Mutations in a nanobody against a Chloroflexota DUF2185 protein

The nanobody covers a surface of strands, loops and a short helical stretch on a DUF2185 domain-containing protein from a Chloroflexota bacterium. This surface is rich in acidic side chains, with hydrophobic ones among them. All structures are computed, and each effect comes from comparing predicted interfaces rather than from measurement.

Target: MGSKQQRWPFPVGPDARAATTKRIVHEGHPILAVVHDIDGDWEFIDNGPLELDDLMLVHLAHIVEHYPEVIEFADLPPGWEARRVDATSDWRRSPLTVEPN

Starting nanobody: QVQLQESGGGLVQAGGSLTLSCAVSGLISSLNAVGWFRQAPGKEREFVAAIELSNGNTYYTDSVKGRFTISRDNAKNTVFLQMNSLKPEDTAVYYCAARNSRSILGLIREHSWDYWGQGTQVTVSS

Predicted structure:
């Protein structure tokens, strides 16, 4: 009886601002990258060419509401990303920095 | 370690063109992006343009879009900034910079860039 209360899964609150694109918000393009940068900011973007004017800041709750698949990545450490080739591909987690061989 | 050396600055009339070069050496395989910032007298250093090395994606501040083009020559590890239709307000010291990280918000934040050149002066006369 009764519903289970879900805890908010991200290390920042639901009103925190996150970067995304106009294509994702207005045109329903899939999120292809989830970025937790070293400054603690979150980005939810695709892999295509990007004009800086296409960036939008939105509340993180808006992203979670419309793209609940991103909840899987709430445990990304700062300085990490998750990325996929397209909306039907598997995600891969990696550091934002590239280590030399 | 990465070292950056700018060249190509100078004095040019408004409406003219200039090409800046940034020679990149050292641990290049660790870099995600190379870009340009500029600092006019009495102003803070501002983002101009960047290129991501893995995918070739380019980014520009609004005031230079359509006039400036960033490009690279992988064989020589050199990044270029082609500046066309120059205006007096483009007068600044131009700095080449490089960063290890790939975040988009970090591209426009001076503190997110790990390596810096010494700068080259561009002066656009009216």
């Amino acid at each position: 009886m009764g519903s289970k209360q879900q805890r908010w899964p991200f290390p920042v609150g639901p009103d925190a601002r996150a970067a995304t694109t106009k294509r994702i918000v207005h045109e329903g393009h899939p999120i292809l990258a989830v970025v937790h940068d070293i400054d603690g900011d979150w980005e939810f973007i695709d892999n295509g060419p990007l004009e800086l004017d296409d960036l939008m800041l939105v509340h993180l709750a808006h992203i979670v509401e419309h793209y609940p698949e991103v909840i899987e990545f709430a445990d990304l450490p700062p300085g990490w990303e998750a990325r996929r080739v397209d909306a039907t591909s598997d995600w891969r987690r990696s550091p934002l920095t590239v280590e030399p061989n | 370690q990465v070292q950056l050396q700018e060249s190509g600055g100078g004095l040019v009339q408004a409406g003219g063109s200039l090409t800046l070069s940034c020679a990149v050496s050292g641990l290049i395989s660790s870099l995600n992006a190379v870009g340009w910032f500029r600092q006019a007298p009495g102003k803070e250093r501002e983002f101009v343009a960047a290129i991501e090395l893995s995918n070739g994606n380019t980014y520009y501040t609004d005031s230079v879009k359509g006039r400036f083009t960033i490009s690279r020559d992988n064989a020589k590890n050199t990044v270029f900034l082609q500046m066309n239709s120059l205006k007096p307000e483009d007068t600044a010291v131009y700095y080449c910079a490089a960063r290890n990280s790939r975040s988009i918000l970090g591209l426009i934040r001076e503190h997110s860039w790990d390596y810096w050149g010494q700068g080259t002066q561009v002066t656009v006369s009216s």

Numbering is sequential along each chain. Mutations are always in the binder, and each trial is compared with the parent, the best design so far.

Trial 1. Asn100Arg with Trp113Tyr, both in CDR3, is predicted to improve binding. Like the asparagine, Arg100 only grazes target Leu96, Thr97 and Val98, and neither aromatic at 113 makes a lasting contact. Added positive charge may suit the acidic target, but the contacts do not explain the gain. Both mutations are kept.

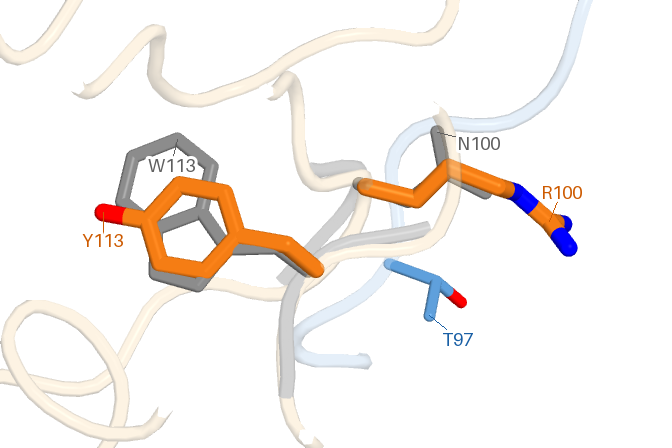
Asn100Arg and Trp113Tyr with target Thr97, showing old side chains in gray, new ones in orange and target residues in blue. Each close-up shows one of several predicted models, with close polar atoms joined by dashes; the discussion ignores those that don't recur across predictions.

Trial 2. Leu31Ile in CDR1 and Arg102Met in CDR3 are predicted to destabilize the complex severely, leaving no reliable pose. Leu31 has no steady partner in the parent, whereas Arg102 forms a salt bridge with target Glu81 and lies against Leu96, with a backbone hydrogen bond to it. Losing that charge pair is the likelier cause.

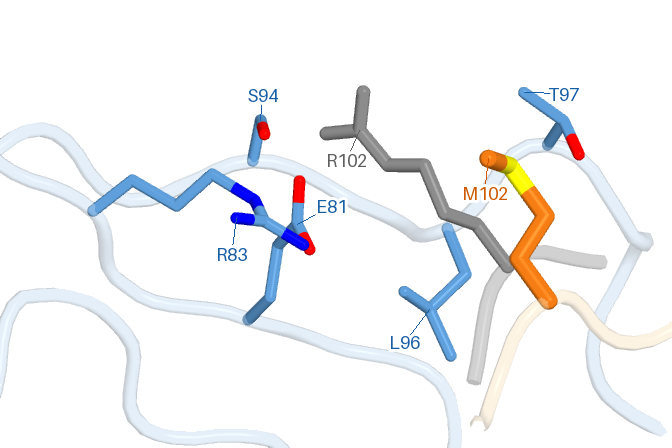
Arg102Met with target Glu81, Arg83 and Leu96.

Trial 3. With Leu107Ile and Ser112Gln in CDR3, the design is predicted to bind better. Position 107 stays free of steady contacts. Ser112 also has none, but the longer Gln112 hydrogen-bonds to target Asp37 and Asp39 and rests against Ile38. An amide that can donate to these carboxylates plausibly explains the gain. Binder Tyr59 also picks up target Glu51, and this variant becomes the parent.

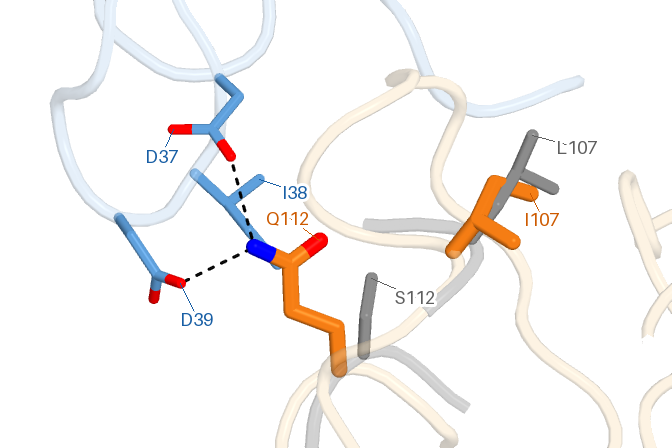
Ser112Gln and Leu107Ile with target Asp37, Ile38 and Asp39.

Trial 4. Ser29Leu, Thr58Phe and Ile104Lys, one in each CDR, come out far behind in the prediction. No dependable complex is modelled. In the parent, Ser29 and Thr58 contact little or nothing, while Ile104 nestles against target Leu50 and Leu55 and hydrogen-bonds to Glu43 through the backbone. A charged lysine probably suits those leucines poorly.

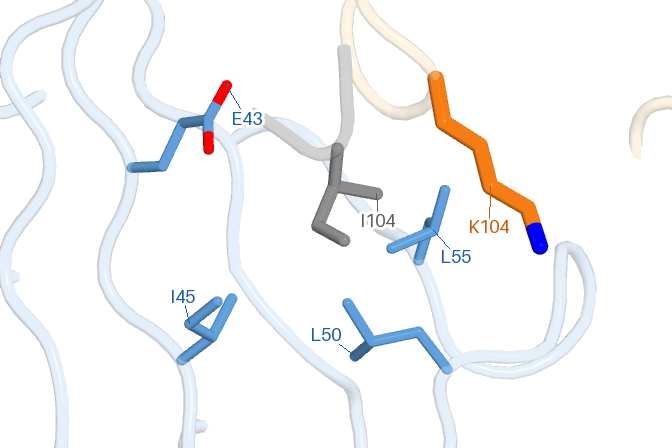
Ile104Lys with target Glu43, Ile45, Leu50 and Leu55.

Trial 5. Asn57Gln and Tyr59Ile in CDR2, together with Arg102Tyr, are predicted to weaken binding greatly. The binder's placement becomes uncertain. Asn57 only brushes target Leu50, but the other mutations remove a ring lying across target Leu50, Glu51 and Leu52 and the charge paired with Glu81. Either loss could be responsible.

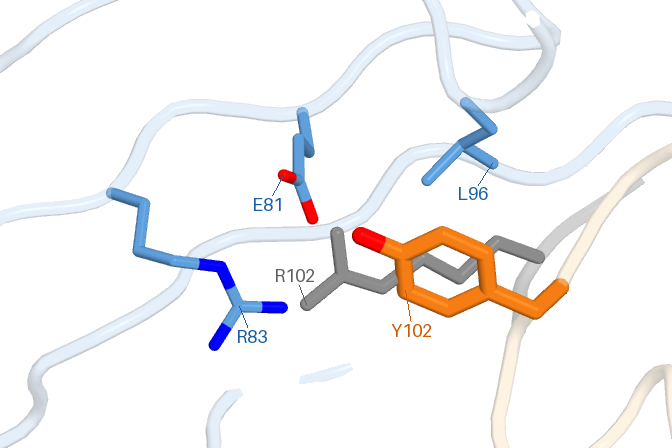
Arg102Tyr with target Glu81, Arg83 and Leu96.

Trial 6. Tyr59Phe, Ser101Thr and Ile108Val are predicted to stabilize the complex. Phe59 keeps target Glu51 and Leu52 but gives up Leu50, and the smaller Val108 in CDR3 draws back from Leu52. Where Ser101 only skims target Leu96 and Thr97, Thr101 settles against Ile38. Its extra methyl group may suit that hydrophobic partner, though no mutation is isolated. All three are carried forward.

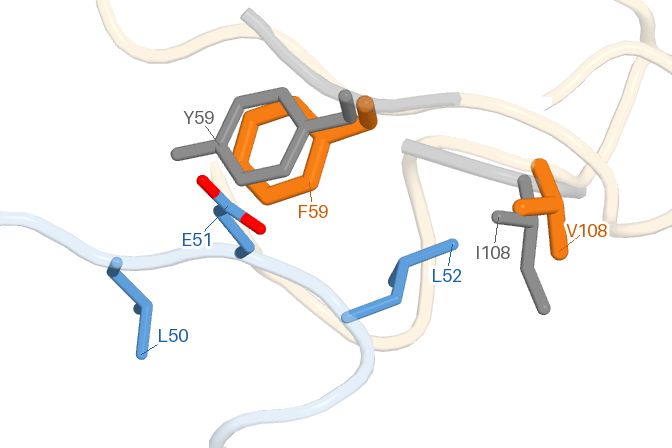
Tyr59Phe and Ile108Val with target Leu50, Glu51 and Leu52.

Trial 7. Ser103Gly and Arg109His in CDR3 are predicted to impair binding sharply. Arg109 forms salt bridges with target Asp37, Asp39 and Asp41, while the shorter, mostly neutral histidine scarcely reaches Asp39. Gly103 drops the serine's hydrogen bond to Asp37, and binder Gln112 loses its bond there too. The acidic cluster appears to be left short of partners.

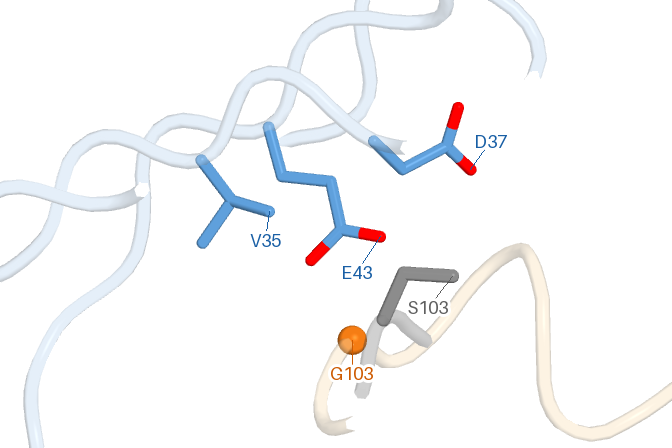
Ser103Gly with target Val35, Asp37 and Glu43.

Trial 8. For Arg102Trp, Ser103His and Leu105Asn, the design is predicted to bind much worse, with no trustworthy pose. These CDR3 mutations remove the charge facing target Glu81, replace the small hydroxyl beside Asp37 with a ring, and put a polar amide where leucine meets Ala19 and Asp41. Their effects cannot be separated.

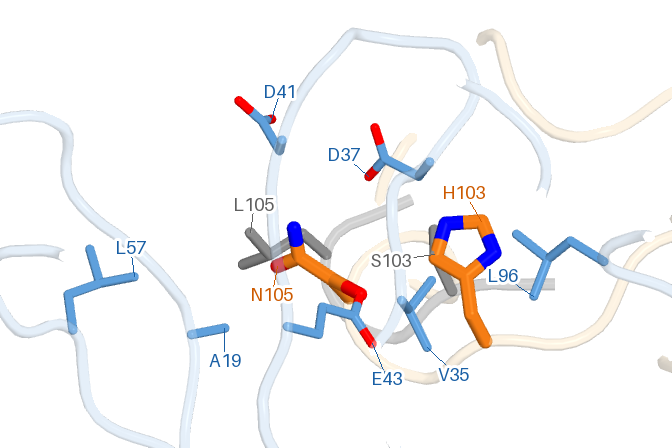
Leu105Asn and Ser103His with target Ala19, Asp37, Asp41 and Glu43.

Trial 9. Ser29Thr with Ile104Val leaves predicted binding about the same, so the parent stays. Thr29 loses only faint contacts with target Val98 and Pro100. Val104 preserves both the fit against target Leu50 and Leu55 and the backbone bond to Glu43, suggesting that a smaller branched hydrophobe is enough.

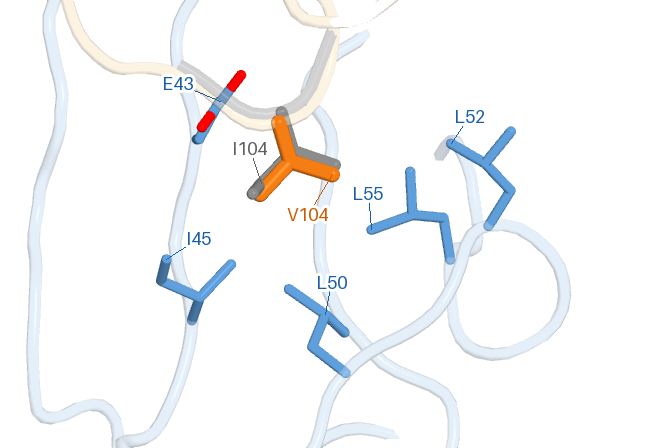
Ile104Val with target Glu43, Leu50 and Leu55.

Trial 10. Asn57Arg and Ile104Pro are predicted to destabilize the complex greatly. The model finds no convincing placement. Binder Asn57 lies only at the fringe of the target's Gly48 to Leu50 loop. Proline, although nonpolar, has no backbone NH and constrains the chain, so it probably disrupts the hydrogen bond from 104 to target Glu43.

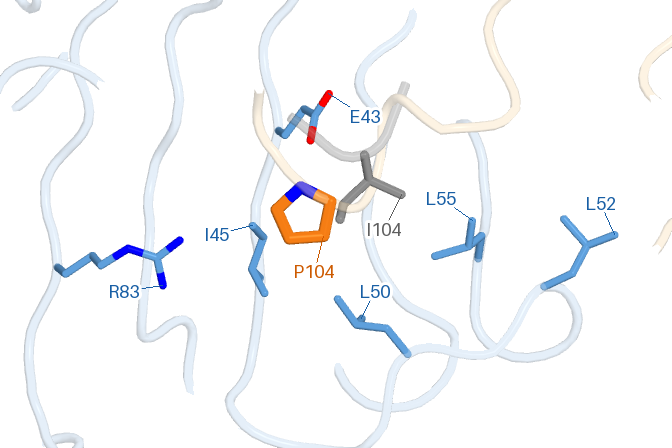
Ile104Pro with target Glu43, Leu50 and Leu55.

Trial 11. Ser29Asn, Leu31Tyr and Leu105Phe come out behind in the prediction. Phe105 retains the leucine's contacts and spreads onto target Arg17, Ala18 and Leu57. In CDR1, Tyr31 just reaches target Val98, while Asn29 and Leu27 lose touch with Pro100, although binder Arg100 gains hydrogen bonds to Val98. The broader contact does not yield a better design, and the cause is unclear.

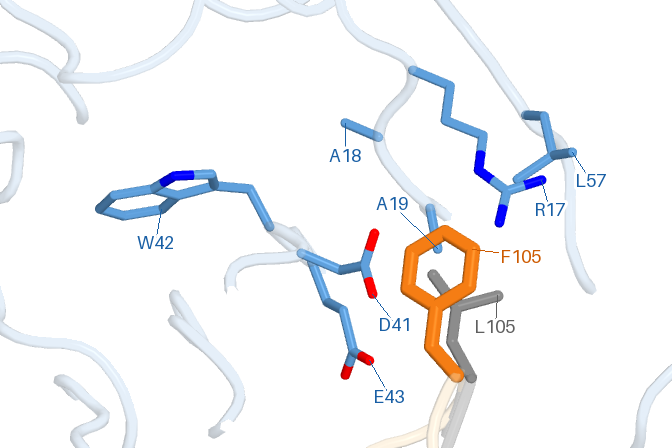
Leu105Phe with target Arg17, Ala18, Ala19, Asp41, Glu43 and Leu57.

Trial 12. Phe59Arg with Arg100Ser is predicted to weaken binding. Arg59 gives up the ring's close fit against target Glu51 and Leu52 and forms no salt bridge despite the nearby acids. Framework Lys65 also loses its salt bridge to target Asp53. Ser100 remains peripheral, so the lost ring is a plausible cause, though reduced charge at 100 may contribute.

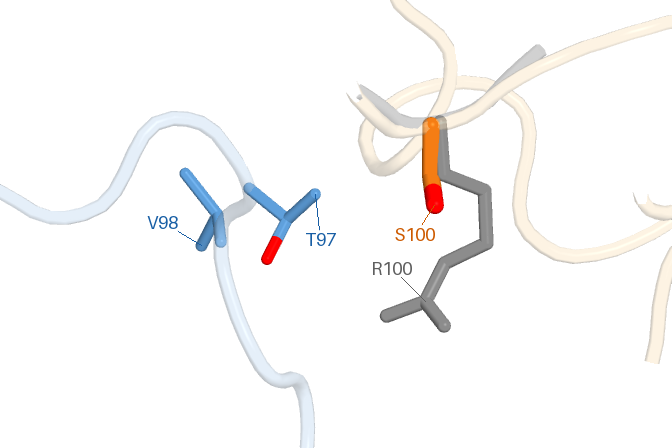
Arg100Ser with target Thr97 and Val98.

Trial 13. Leu27Lys and Ser30Asp in CDR1 come out level with the parent in the prediction and are not kept. Lys27 abandons the leucine's contact with target Pro100, and Asp30, like the serine, only skims Val98 and Pro100. This edge of the interface seems to contribute little.

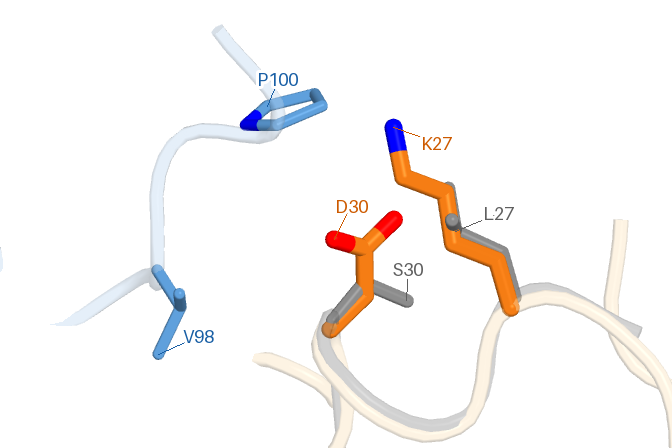
Ser30Asp and Leu27Lys with target Val98 and Pro100.

Trial 14. The reversions Phe59Tyr and Gln112Ser are predicted to impair binding severely. Tyr59 holds target Leu52 but not Glu51. Ser112 loses the glutamine's contacts with target Asp37, Ile38 and Asp39, while binder Thr101 leaves Ile38 and Ser103 loses its bond to Asp37. Since earlier parents tolerate Tyr59, the glutamine probably matters more and may brace its neighbors.

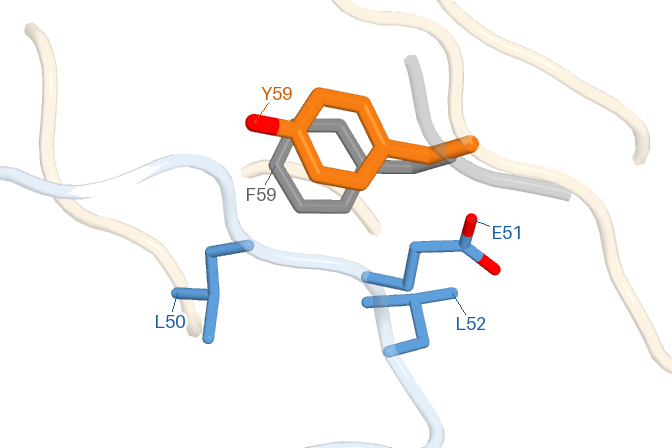
Phe59Tyr with target Leu50, Glu51 and Leu52.

Trial 15. Ser30Arg with Ser103Gly makes no clear difference to predicted binding, and the parent is retained. Arg30 lies more firmly against target Pro100. Gly103 again loses the bond to target Asp37, and binder Thr101 shifts from target Ile38 to Leu96. Unless Arg30 compensates, the glycine is tolerable, pointing to Arg109His as the main problem in trial 7.

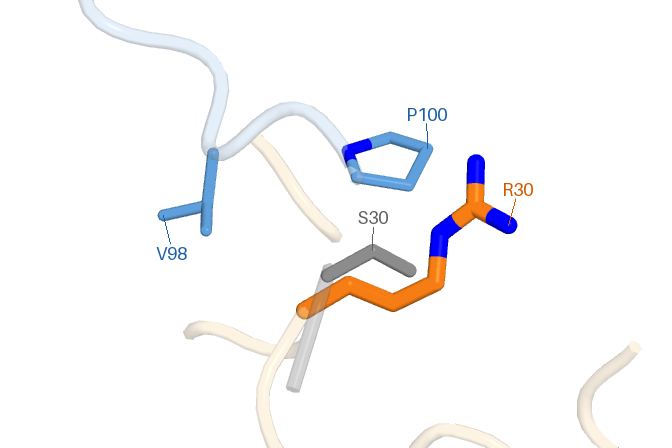
Ser30Arg with target Val98 and Pro100.

Trial 16. Phe59Leu, Arg102Gly and Ile104Val fall far behind in the prediction, without a credible pose. Val104 is tolerated in trial 9, so the likelier causes are loss of the ring against target Glu51 and Leu52, and loss of the arginine that reaches Glu81 and Leu96.

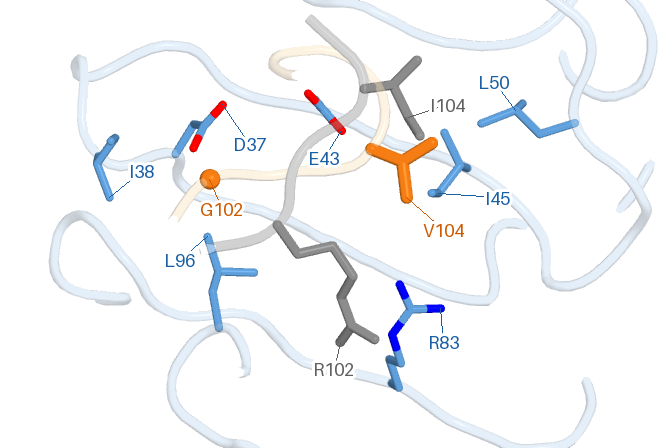
Ile104Val and Arg102Gly with target Glu43, Leu50, Arg83 and Leu96.

Trial 17. With Asn32Asp in CDR1 and Leu105Tyr, the design is predicted to bind far worse, and its position is unresolved. Asn32 only grazes target Leu96 and Val98, but aspartate brings negative charge toward an acidic protein. Tyrosine may also be too bulky for the leucine's place by target Ala19 and Asp41. Either could explain the loss.

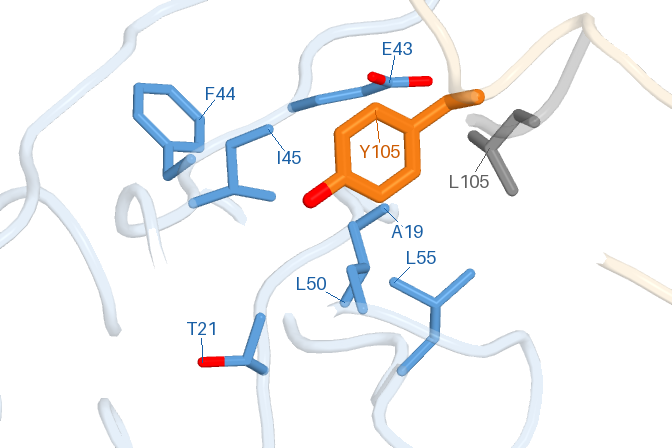
Leu105Tyr, laid onto the parent's pose, with target Ala19, Thr21 and Glu43.

The best design is that of trial 6, carrying Tyr59Phe, Asn100Arg, Ser101Thr, Leu107Ile, Ile108Val, Ser112Gln and Trp113Tyr. It is predicted to bind far better than the starting nanobody, with a confidently modelled interface.

Final nanobody: QVQLQESGGGLVQAGGSLTLSCAVSGLISSLNAVGWFRQAPGKEREFVAAIELSNGNTFYTDSVKGRFTISRDNAKNTVFLQMNSLKPEDTAVYYCAARRTRSILGIVREHQYDYWGQGTQVTVSS

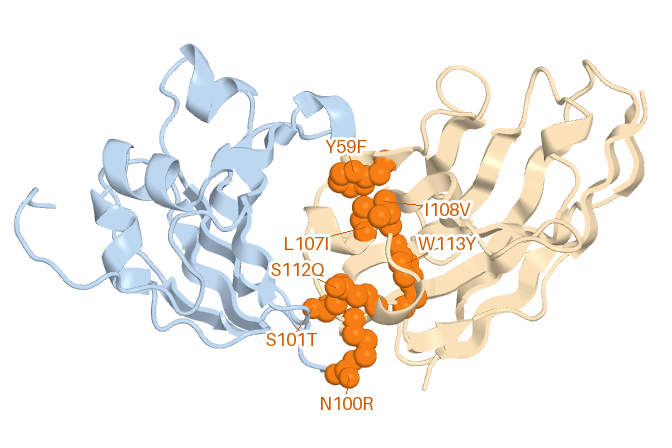
The final complex, with the target in pale blue, the binder in pale orange and side chains that differ from the start as orange spheres.

The predictions favor a binder whose CDR3 supplies positive charge and hydrogen-bond donors to the target's acids. Binder Arg109, His111 and Gln112 serve the target's Asp37, Asp39 and Asp41 cluster, with Thr101 against Ile38. Binder Arg102 pairs with target Glu81, and every variant replacing it fares badly, although always alongside other mutations.

They also favor isoleucine or valine at binder position 104 against target Leu50 and Leu55, leucine at 105 beside Ala19, and backbone bonds from both to Glu43. Position 59 appears to want an aromatic ring over target Leu52. CDR1 positions 27, 29 and 30 look more permissive. Changes to avoid, as inferred from combined mutations, are loss of Arg102, Arg109 or Gln112, lysine or proline at 104, polar or aromatic side chains at 105, and a nonaromatic residue at 59.